# Mutating a nanobody against a Sphingobacterium lumazine-binding protein

The target, lumazine-binding protein from Sphingobacterium: MILNTYLEAVTVGSIDLNKFLFADDFQYSNVNNNDRAGKKEYIKFLKANKGNKYDCRSSYEILSQDGKVCVAKATMAFDNFTRVDYITLNQGKDGWKVSKVETTYP

The starting nanobody, numbered sequentially rather than by an antibody scheme: QVQLVESGGGLVQAGDSLRLSCAASGLTIGYVDMGWFRQAPGREREFVASIVAFGHTTYGTDSVKGRFAISRDNAKNTMYLQMNSLKPEDTAVYYCAAGAGSSRASSWRYWGQGTQVTVSS

Backbone model:
């Protein structure tokens, strides 16, 4: 459920849900080049892409779930490259939120 | 209102270098995917290179990858294409594009007007 919302936010650009989707201590990184962003910057990135639909096939799989922590792998396959997000979700008092996204380009 | 304006094209000889610029307004290039396409007479637009918001770069062919480099200057809101070791087959109108980038031109939302690059032998 929340992973579908994340993929929709990234690939379709839903702005209003993005603030509630991410934990306050959220961290993004591109593992290949060490680019990093906090919650505020990643939401600015998503807002700037409102209306920019990614031309990719997307899917996800749950890699592990251990009580209040979930790790998932989201794959966004473009015709000429693939983006893979490793997504950490934590369950807090306000429900599940995305706390970390680590992007690779295999 | 988004505008993309290419510059830096011209007539050069085979082996020369040329740097194209794409000045953007109405969007922040650091937050969107940016790309270069080219179109030779009688051909469809061809993907040249792209750079995603967080720095991943992609090139259309191995020949371009070894000779061309895409980059950006976020402070100037400008994307560049450095073209080295130019060949006559690089002759084309070069277009900058912005949006959700793939190698397919139809997936890009915003386009510039183009700048002509002509490489004589």
């Amino acid at each position: 459920m929340i992973l579908n919302t994340y993929l929709e936010a990234v690939t379709v650009g839903s702005i209003d849900l993005n603030k509630f989707l991410f934990a306050d201590d959220f961290q993004y990184s591109n593992v290949n080049n060490n680019d990093r962003a906090g919650k505020k910057e990643y939401i600015k990135f998503l807002k700037a892409n409102k209306g920019n639909k990614y031309d990719c096939r997307s899917s996800y799989e749950i890699l592990s779930q251990d009580g209040k922590v979930c790790v998932a792998k989201a794959t966004m396959a473009f015709d000429n490259f693939t983006r893979v997000d490793y997504i950490t979700l934590n369950q807090g008092k306000d429900g599940w939120k995305v706390s970390k996204v680590e992007t690779t380009y295999p | 209102q988004v505008q993309l304006v290419e510059s830096g094209g011209g007539l050069v000889q085979a082996g020369d270098s040329l740097r194209l610029s794409c000045a953007a307004s109405g969007l922040t290039i650091g937050y969107v995917d940016m790309g270069w396409f080219r179109q030779a007479p009688g051909r469809e637009r061809e993907f040249v290179a792209s750079i995603v918001a967080f720095g991943h770069t992609t090139y259309g062919t191995d020949s371009v990858k070894g000779r061309f480099a895409i980059s950006r200057d976020n402070a100037k809101n400008t994307m560049y294409l450095q073209m080295n070791s130019l060949k006559p087959e690089d002759t084309a109108v070069y277009y900058c594009a912005a949006g959700a980038g793939s190698s397919r031109a139809s997936s890009w939302r915003y386009w510039g007007q183009g700048t002509q690059v002509t490489v004589s032998s």

Every structure and binding effect described here is predicted by computation, not measured.

## Round 1: p.Tyr31Leu

What happens when leucine replaces Tyr31 in the binder's CDR1 loop?

Prediction: Computed binding goes down sharply. Tyr31 lies against the target's helical Lys44, Phe45 and Ala48, and its backbone hydrogen-bonds to Asn49. The variant cannot be placed reliably, perhaps because leucine covers less of the helix than a broad ring does. Tyr31 stays.

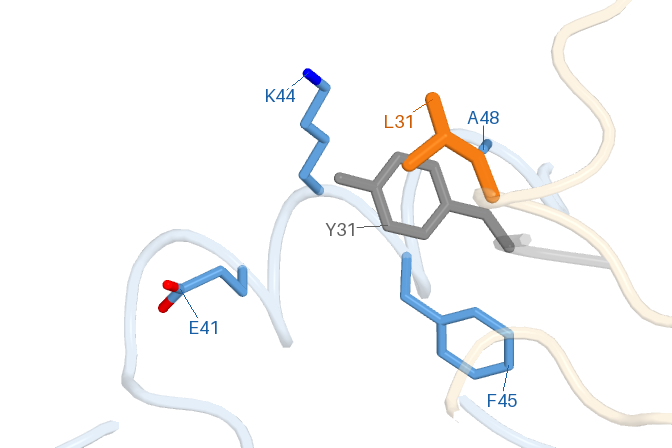
p.Tyr31Leu, with the old side chain gray, the new one orange, and target Glu41, Lys44, Phe45 and Ala48 blue. Dashes in these pictures mark polar contacts in a single prediction; only those that persist from model to model count as bonds in the text.

## Round 2: p.Asp33Lys and p.Ser103Thr

How does the binder fare with a charge reversal at CDR1 position 33 and threonine at CDR3 position 103?

Prediction: It is a far poorer predicted binder, and both mutations are dropped. Binder Asp33 only grazes target Tyr54, whereas Ser103 hydrogen-bonds to target Asp79 through both backbone and side chain and rests against Asn80. No dependable pose emerges, and either mutation could be responsible.

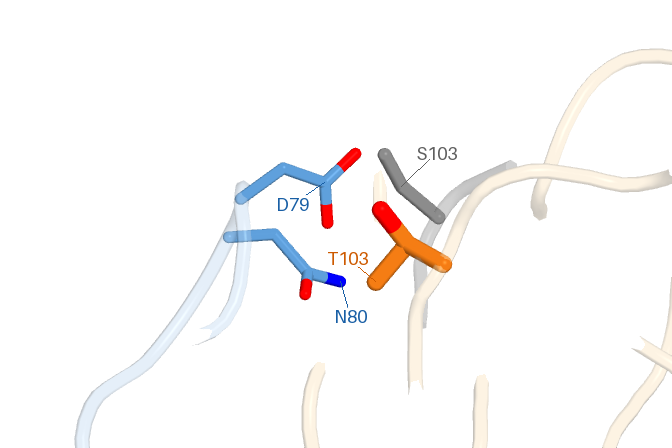
p.Ser103Thr overlaid on the earlier pose, beside target Asp79 and Asn80.

## Round 3: p.Ser103Trp

What if binder Ser103 alone changes, to tryptophan?

Prediction: Predicted affinity is much lower, so serine remains. Tryptophan removes the hydroxyl that bonds to target Asp79 and may be too bulky for that loop, although the modelled complex is too uncertain to show this.

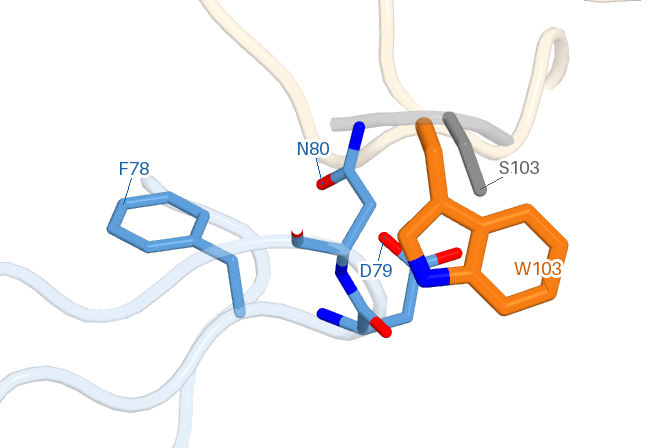
p.Ser103Trp overlaid on the earlier pose, beside target Phe78, Asp79 and Asn80.

## Round 4: p.Tyr31Lys

How does a flexible, charged lysine compare with the binder's Tyr31?

Prediction: Computed binding falls steeply, leaving no clear binding mode. Lysine lacks the ring that covers the target helix, and its charge may also repel target Lys44. Tyrosine is kept.

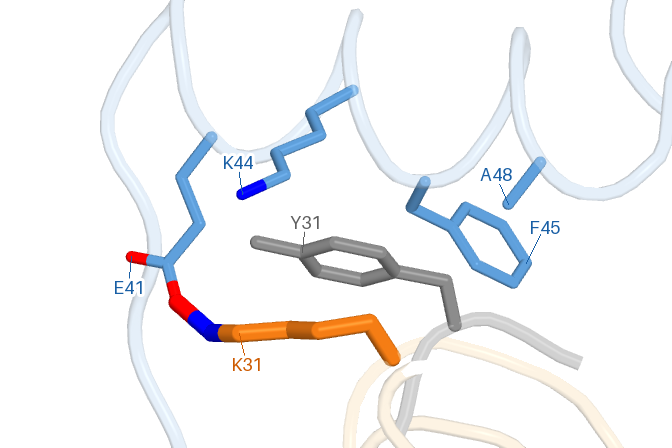
p.Tyr31Lys with target Glu41, Lys44, Phe45 and Ala48.

## Round 5: p.Arg109Asn

What follows from shortening the binder's CDR3 Arg109 to a neutral asparagine?

Prediction: Predicted affinity is lower, and the starting sequence remains the best design so far. Arginine hydrogen-bonds to target Asn52 and to the backbone of Lys50 and Gly51. Asparagine probably cannot reach as far into this loop, though the variant's placement is uncertain.

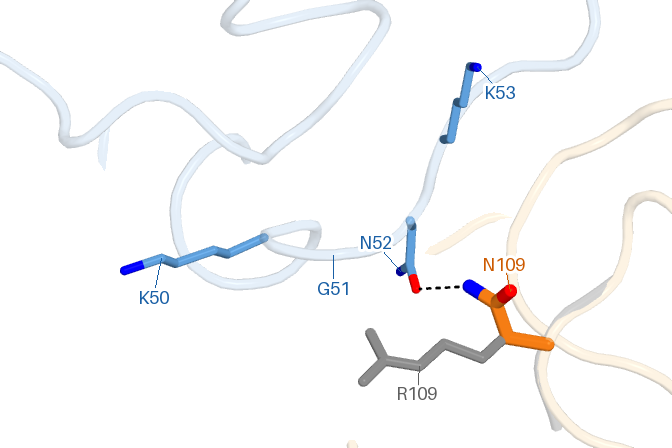
p.Arg109Asn with target Lys50, Gly51, Asn52 and Lys53.

## Round 6: p.Val52Ile

What does one more carbon do, when the binder's CDR2 Val52 becomes isoleucine?

Prediction: Computed binding goes up, making this the best design so far. Valine hardly reaches target Phe81 and Tyr105, while isoleucine rests on both rings, plausibly filling a hydrophobic gap.

Its neighbours adjust too. Binder Phe54 meets target Glu41, the backbone of binder Gly55 hydrogen-bonds to target Asp35, and binder Thr57 replaces His56 against target Tyr105.

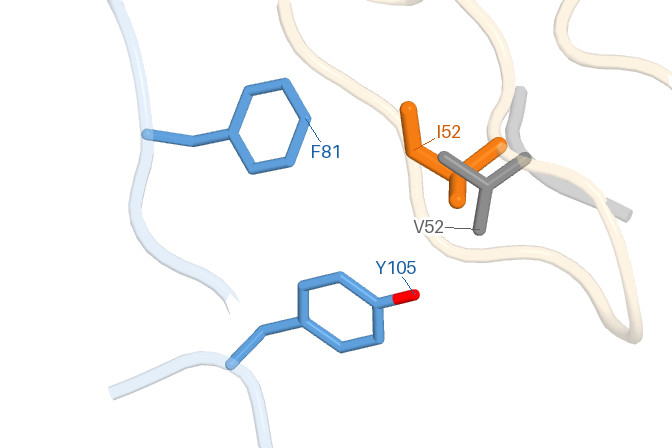
p.Val52Ile with target Phe81 and Tyr105.

## Round 7: p.Ala53Pro

With Ile52 in place, how does the binder respond to proline at the adjacent Ala53?

Prediction: It becomes a much poorer predicted binder, and the mutation is set aside. Alanine touches target Phe45, but the proline variant yields no trustworthy pose. Proline restricts the backbone, which may not suit CDR2 in this particular sequence.

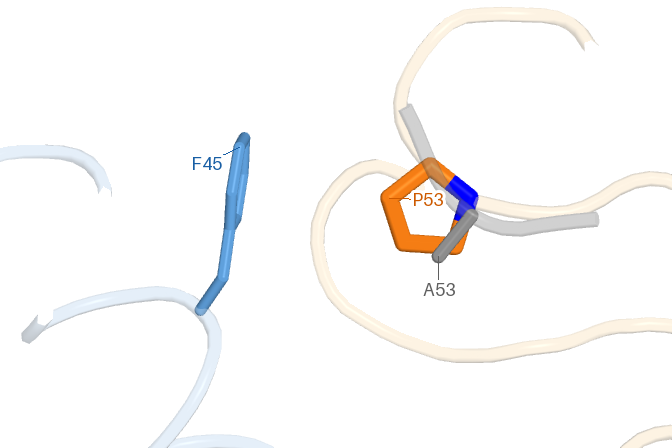
p.Ala53Pro with target Phe45.

## Round 8: p.Arg109Asp

What comes of reversing the charge at binder Arg109?

Prediction: A large drop in computed binding follows, and arginine stays. It hydrogen-bonds along the target's Lys50 to Asn52 loop and leans on Gly51. The variant cannot be positioned with confidence, but a short carboxylate would be ill equipped to donate those bonds.

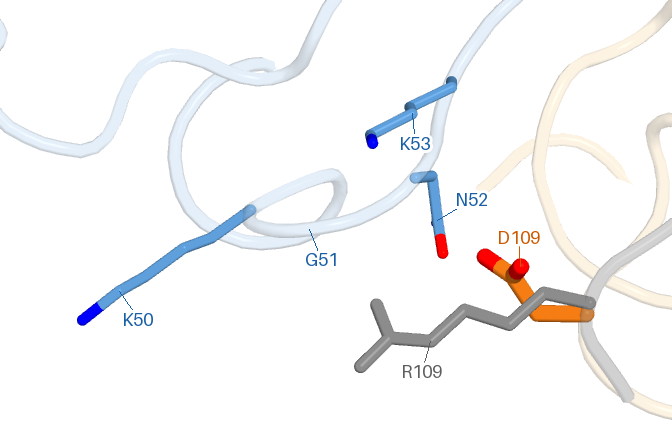
p.Arg109Asp with target Lys50, Gly51, Asn52 and Lys53.

## Round 9: p.Asp33Asn and p.Thr58Val

Suppose the binder's Asp33 loses its charge and its CDR2 Thr58 trades a hydroxyl for a methyl. What then?

Prediction: Predicted affinity is higher, and both mutations join the best design so far. Thr58 has no lasting contact, whereas Val58 settles against target Asn80 and Phe81. Binder Asn33, like aspartate, only brushes target Tyr54. Added nonpolar packing is a plausible cause, but neither mutation is tested alone.

Elsewhere, binder Ser102 gains packing and a hydrogen bond with target Asp55. Binder His56 takes back target Tyr105 from Thr57, and the round 6 contacts with target Glu41 and Asp35 disappear.

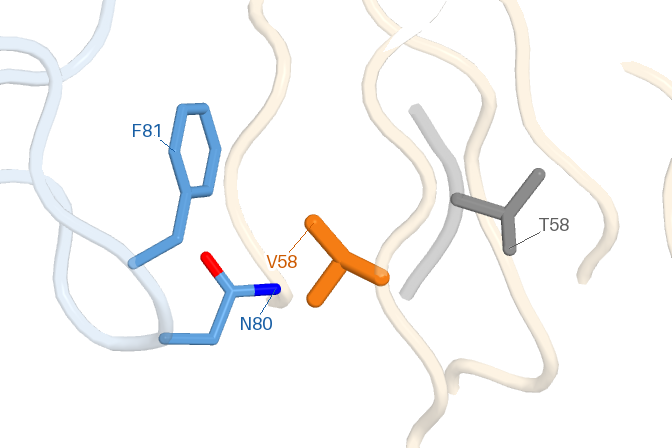
p.Thr58Val with target Asn80 and Phe81.

## Round 10: p.Tyr31Asn

Where does a small, polar asparagine at position 31 leave the binder?

Prediction: Computed binding goes far down, so Tyr31 is retained. Asparagine still touches target Phe45 and Ala48 and keeps the backbone bond to Asn49, but it loses tyrosine's contacts with Glu41 and Lys44. Together with the leucine and lysine results, this suggests that the ring's span along the helix matters.

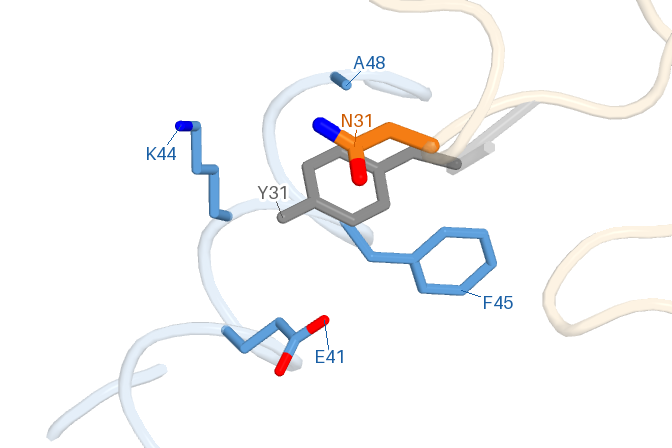
p.Tyr31Asn with target Glu41, Lys44, Phe45 and Ala48.

## Round 11: p.Ser102His

What is the effect of histidine in place of the binder's CDR3 Ser102?

Prediction: The variant is a far poorer predicted binder and is discarded. Serine nestles against target Asp55 and hydrogen-bonds to it. A ring may not fit that close arrangement, though there is no reliable structure to confirm it.

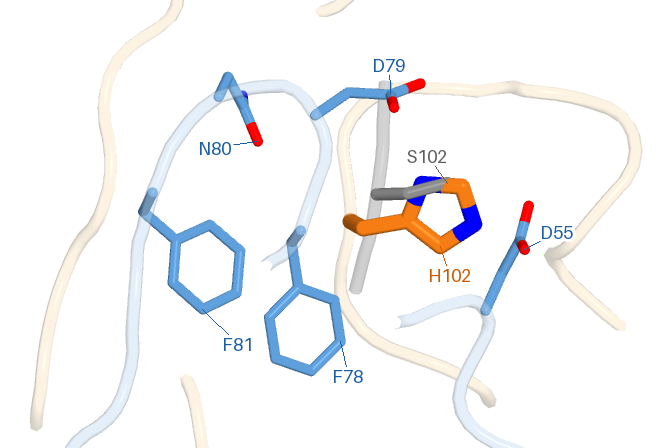
p.Ser102His with target Asp55, Phe78, Asp79, Asn80 and Phe81.

## Round 12: p.Ala53Pro

What does proline at position 53 do in a binder that now carries Asn33 and Val58?

Prediction: Computed binding goes up, and Pro53 enters the best design so far. Like alanine, it touches target Phe45. Binder Ala100 gains a backbone-to-backbone hydrogen bond with target Asp55, while Ile52 loses target Tyr105 and Arg109 loses its bond to target Lys50.

These contacts do not explain the reversal from round 7. Perhaps a stiffer loop helps only once the round 9 mutations have altered how the binder sits.

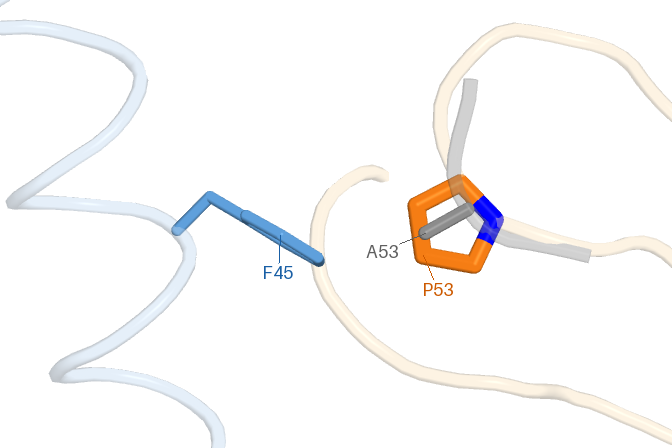
p.Ala53Pro with target Phe45.

## Round 13: p.Gly55Val and p.Ser102Ala

How do valine at CDR2 position 55 and alanine at position 102 affect the binder?

Prediction: Predicted affinity is lower, and neither is kept. Binder Gly55 skims target Asn33 and Asp35, whereas Val55 makes a backbone hydrogen bond to that asparagine. Ala102 touches target Asp55 and Phe78 but lacks serine's hydrogen bond. Binder Ile52 and Pro53 also gain contacts with target Tyr105. The missing hydroxyl, or the loss of glycine's flexibility, may outweigh these additions.

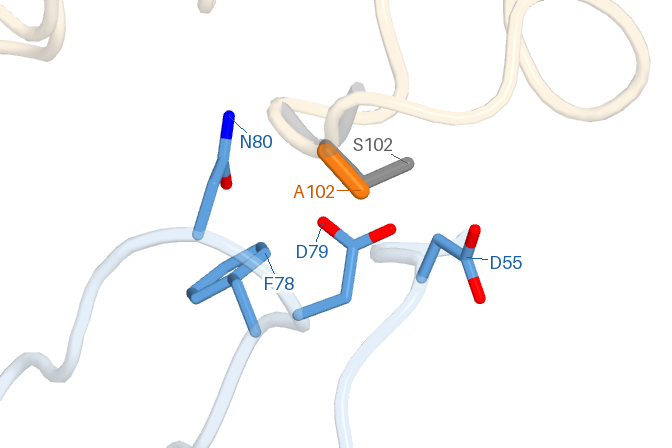
p.Ser102Ala with target Asp55, Phe78, Asp79 and Asn80.

## Round 14: p.Phe54Ile and p.Arg109Gln

What if the binder's CDR2 Phe54 becomes isoleucine while Arg109 becomes glutamine?

Prediction: Computed binding drops heavily, and both original residues stay. Phe54 sits among target Tyr28, Ala37, Tyr42 and Phe45, while Arg109 bonds to target Gly51 and Asn52. The variant finds no convincing pose. Both sites may suffer, but their shares cannot be separated.

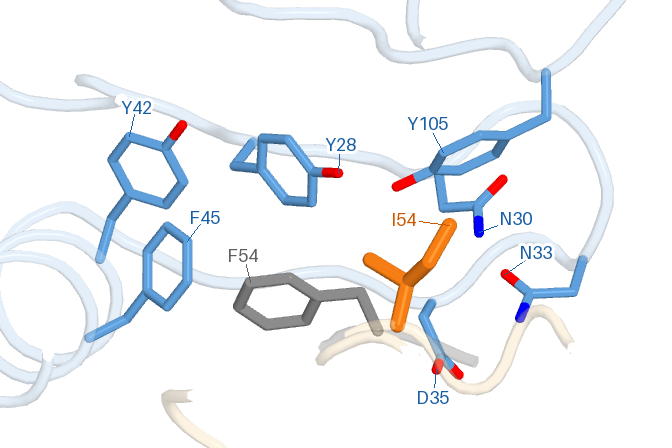
p.Phe54Ile overlaid on the earlier pose, with target residues including Tyr28, Tyr42 and Phe45.

## Round 15: p.Arg109Asp

What does aspartate at position 109 do in a binder that now carries Asn33, Pro53 and Val58?

Prediction: Predicted affinity is again much lower, and the placement is again unresolved. Arginine is retained. Its reach and hydrogen-bond donors still appear important, even with only target Gly51 and Asn52 as partners.

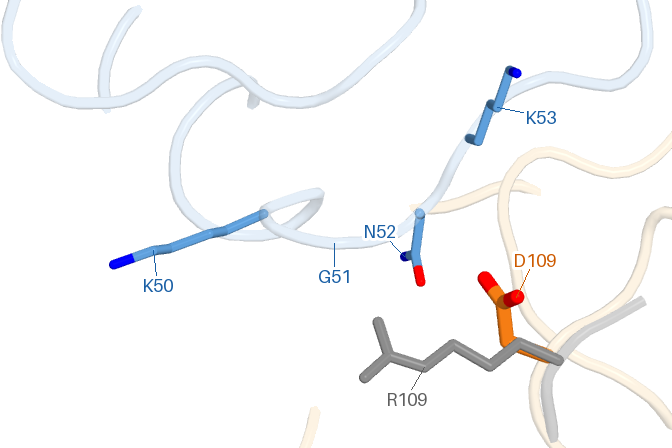
p.Arg109Asp overlaid on the earlier pose, beside target Lys50, Gly51, Asn52 and Lys53.

## Round 16: p.His56Asn

How does asparagine compare with the binder's CDR2 His56?

Prediction: It makes a poorer predicted binder, so histidine stays. Both residues touch target Tyr105, and binder Ile52 regains that contact, but the backbone bond between binder Ala100 and target Asp55 is lost. That loss, or a better fit of histidine's ring against tyrosine, could account for the difference.

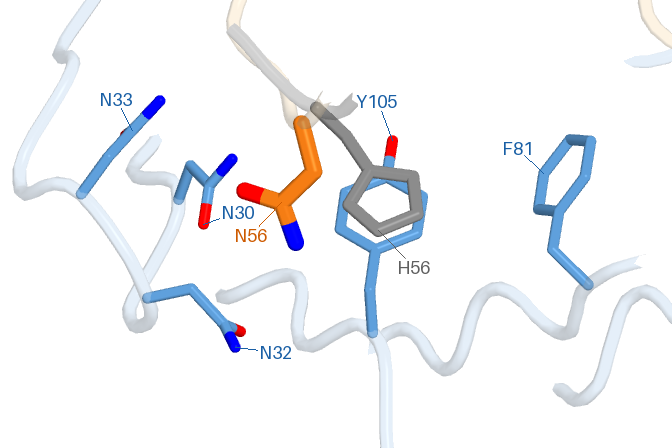
p.His56Asn with target Asn30, Asn32, Asn33, Phe81 and Tyr105.

## Round 17: p.Ser102Gly and p.Tyr110Ser

What results from trimming two of the binder's CDR3 side chains, Ser102 and Tyr110?

Prediction: Computed binding goes down, and the pair is dropped. Gly102 gives up serine's hold on target Asp55 and only skirts the Phe78 to Phe81 loop. Ser110 loses tyrosine's faint contact with target Asn52.

Binder Gly99 gains a backbone bond to target Asn52 as Arg109 loses its own bond there, and binder Ala100 settles on target Tyr54 and Asp55. The missing Ser102 hydroxyl is again a possible cause, though it is not isolated.

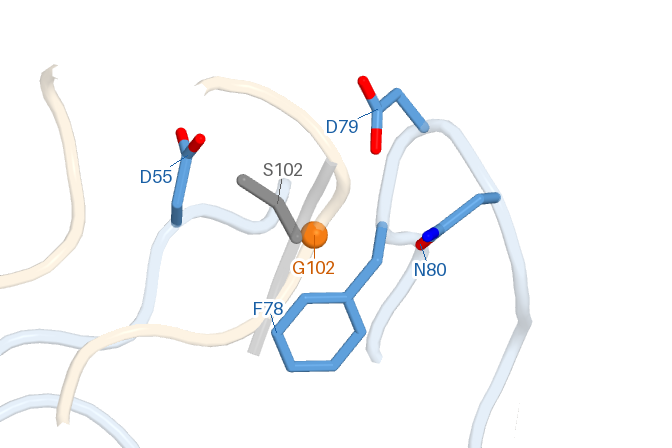
p.Ser102Gly with target Asp55, Phe78, Asp79 and Asn80.

## Round 18: p.Phe54Leu

What happens when binder Phe54 alone changes, to the similarly hydrophobic leucine?

Prediction: Predicted affinity is far lower, so phenylalanine remains. Leucine keeps the backbone bonds to target Asn30 and Asn33 and touches Tyr28, but no longer reaches Ala37, Tyr42 or Phe45. Binder Tyr31 also loses target Glu41, and Arg109 its bond to target Asn52. This pocket between strands and helix seems to need a full aromatic ring.

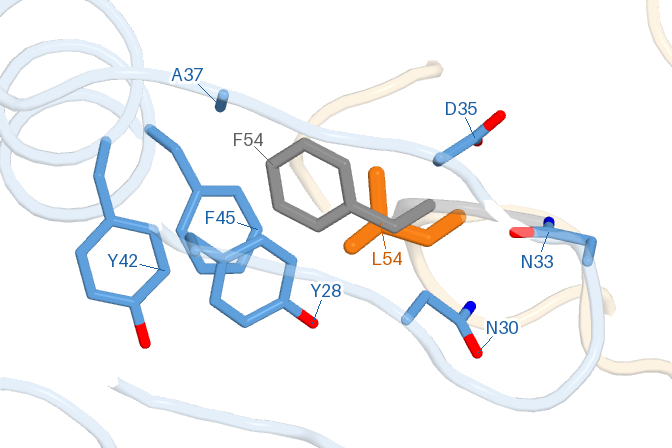
p.Phe54Leu with target residues including Tyr28, Ala37, Tyr42 and Phe45.

## Round 19: p.Phe54Thr and p.Ser102Lys

How does the binder fare with threonine at position 54 and lysine at 102?

Prediction: It is a much poorer predicted binder, and neither mutation is adopted. Threonine is probably too small and polar for phenylalanine's pocket. Lysine could in principle pair with target Asp55, but may be too long for serine's place. Without a credible pose or separate tests, the cause stays open.

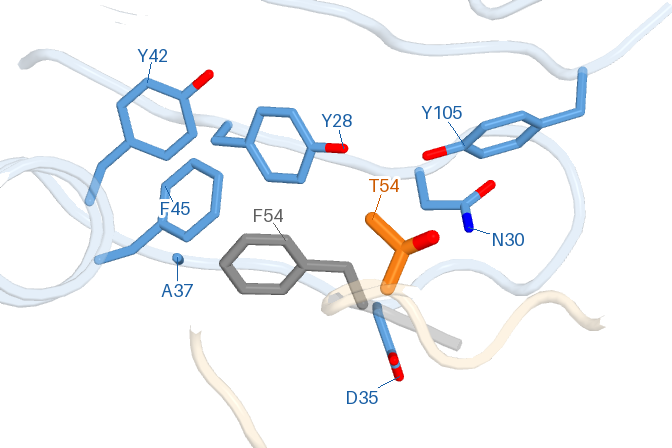
p.Phe54Thr overlaid on the earlier pose, with target residues including Tyr28, Ala37, Tyr42 and Phe45.

## What does this target want from a binder?

The best design overall is the one from round 12: QVQLVESGGGLVQAGDSLRLSCAASGLTIGYVNMGWFRQAPGREREFVASIIPFGHTVYGTDSVKGRFAISRDNAKNTMYLQMNSLKPEDTAVYYCAAGAGSSRASSWRYWGQGTQVTVSS

It carries p.Asp33Asn, p.Val52Ile, p.Ala53Pro and p.Thr58Val. Its predicted affinity is far higher than the starting design's, and its interface is modelled with moderate confidence.

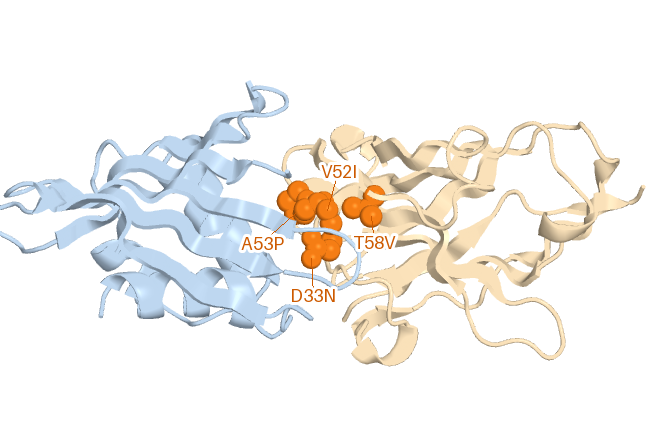
The final complex, with the target pale blue, the binder pale orange and the mutated side chains as orange spheres.

The predictions favor two aromatic anchors on the binder: Tyr31 along the target helix, and Phe54 among target Tyr28, Ala37, Tyr42 and Phe45. Nearby, they favor hydrophobic Ile52 against target Phe81 and the His56 ring against target Tyr105. Binder Val58 and Asn33, which end up against target Phe81 and Tyr54 respectively, are supported only as a pair, and Pro53 is favored only with that pair present.

In CDR3, the predictions favor hydrogen-bond donors of suitable length. Small Ser102 and Ser103 meet target Asp55 and Asp79, and long Arg109 reaches target Gly51 and Asn52. Binder Arg104 forms a salt bridge and Ser107 a hydrogen bond with target Asp55, though neither is varied here.

The changes to avoid, on these predictions, are replacing either anchor with a nonaromatic residue, putting bulky side chains at 102 or 103, and shortening Arg109 or reversing its charge. Computed binding goes up with modest mutations around these residues that leave them intact.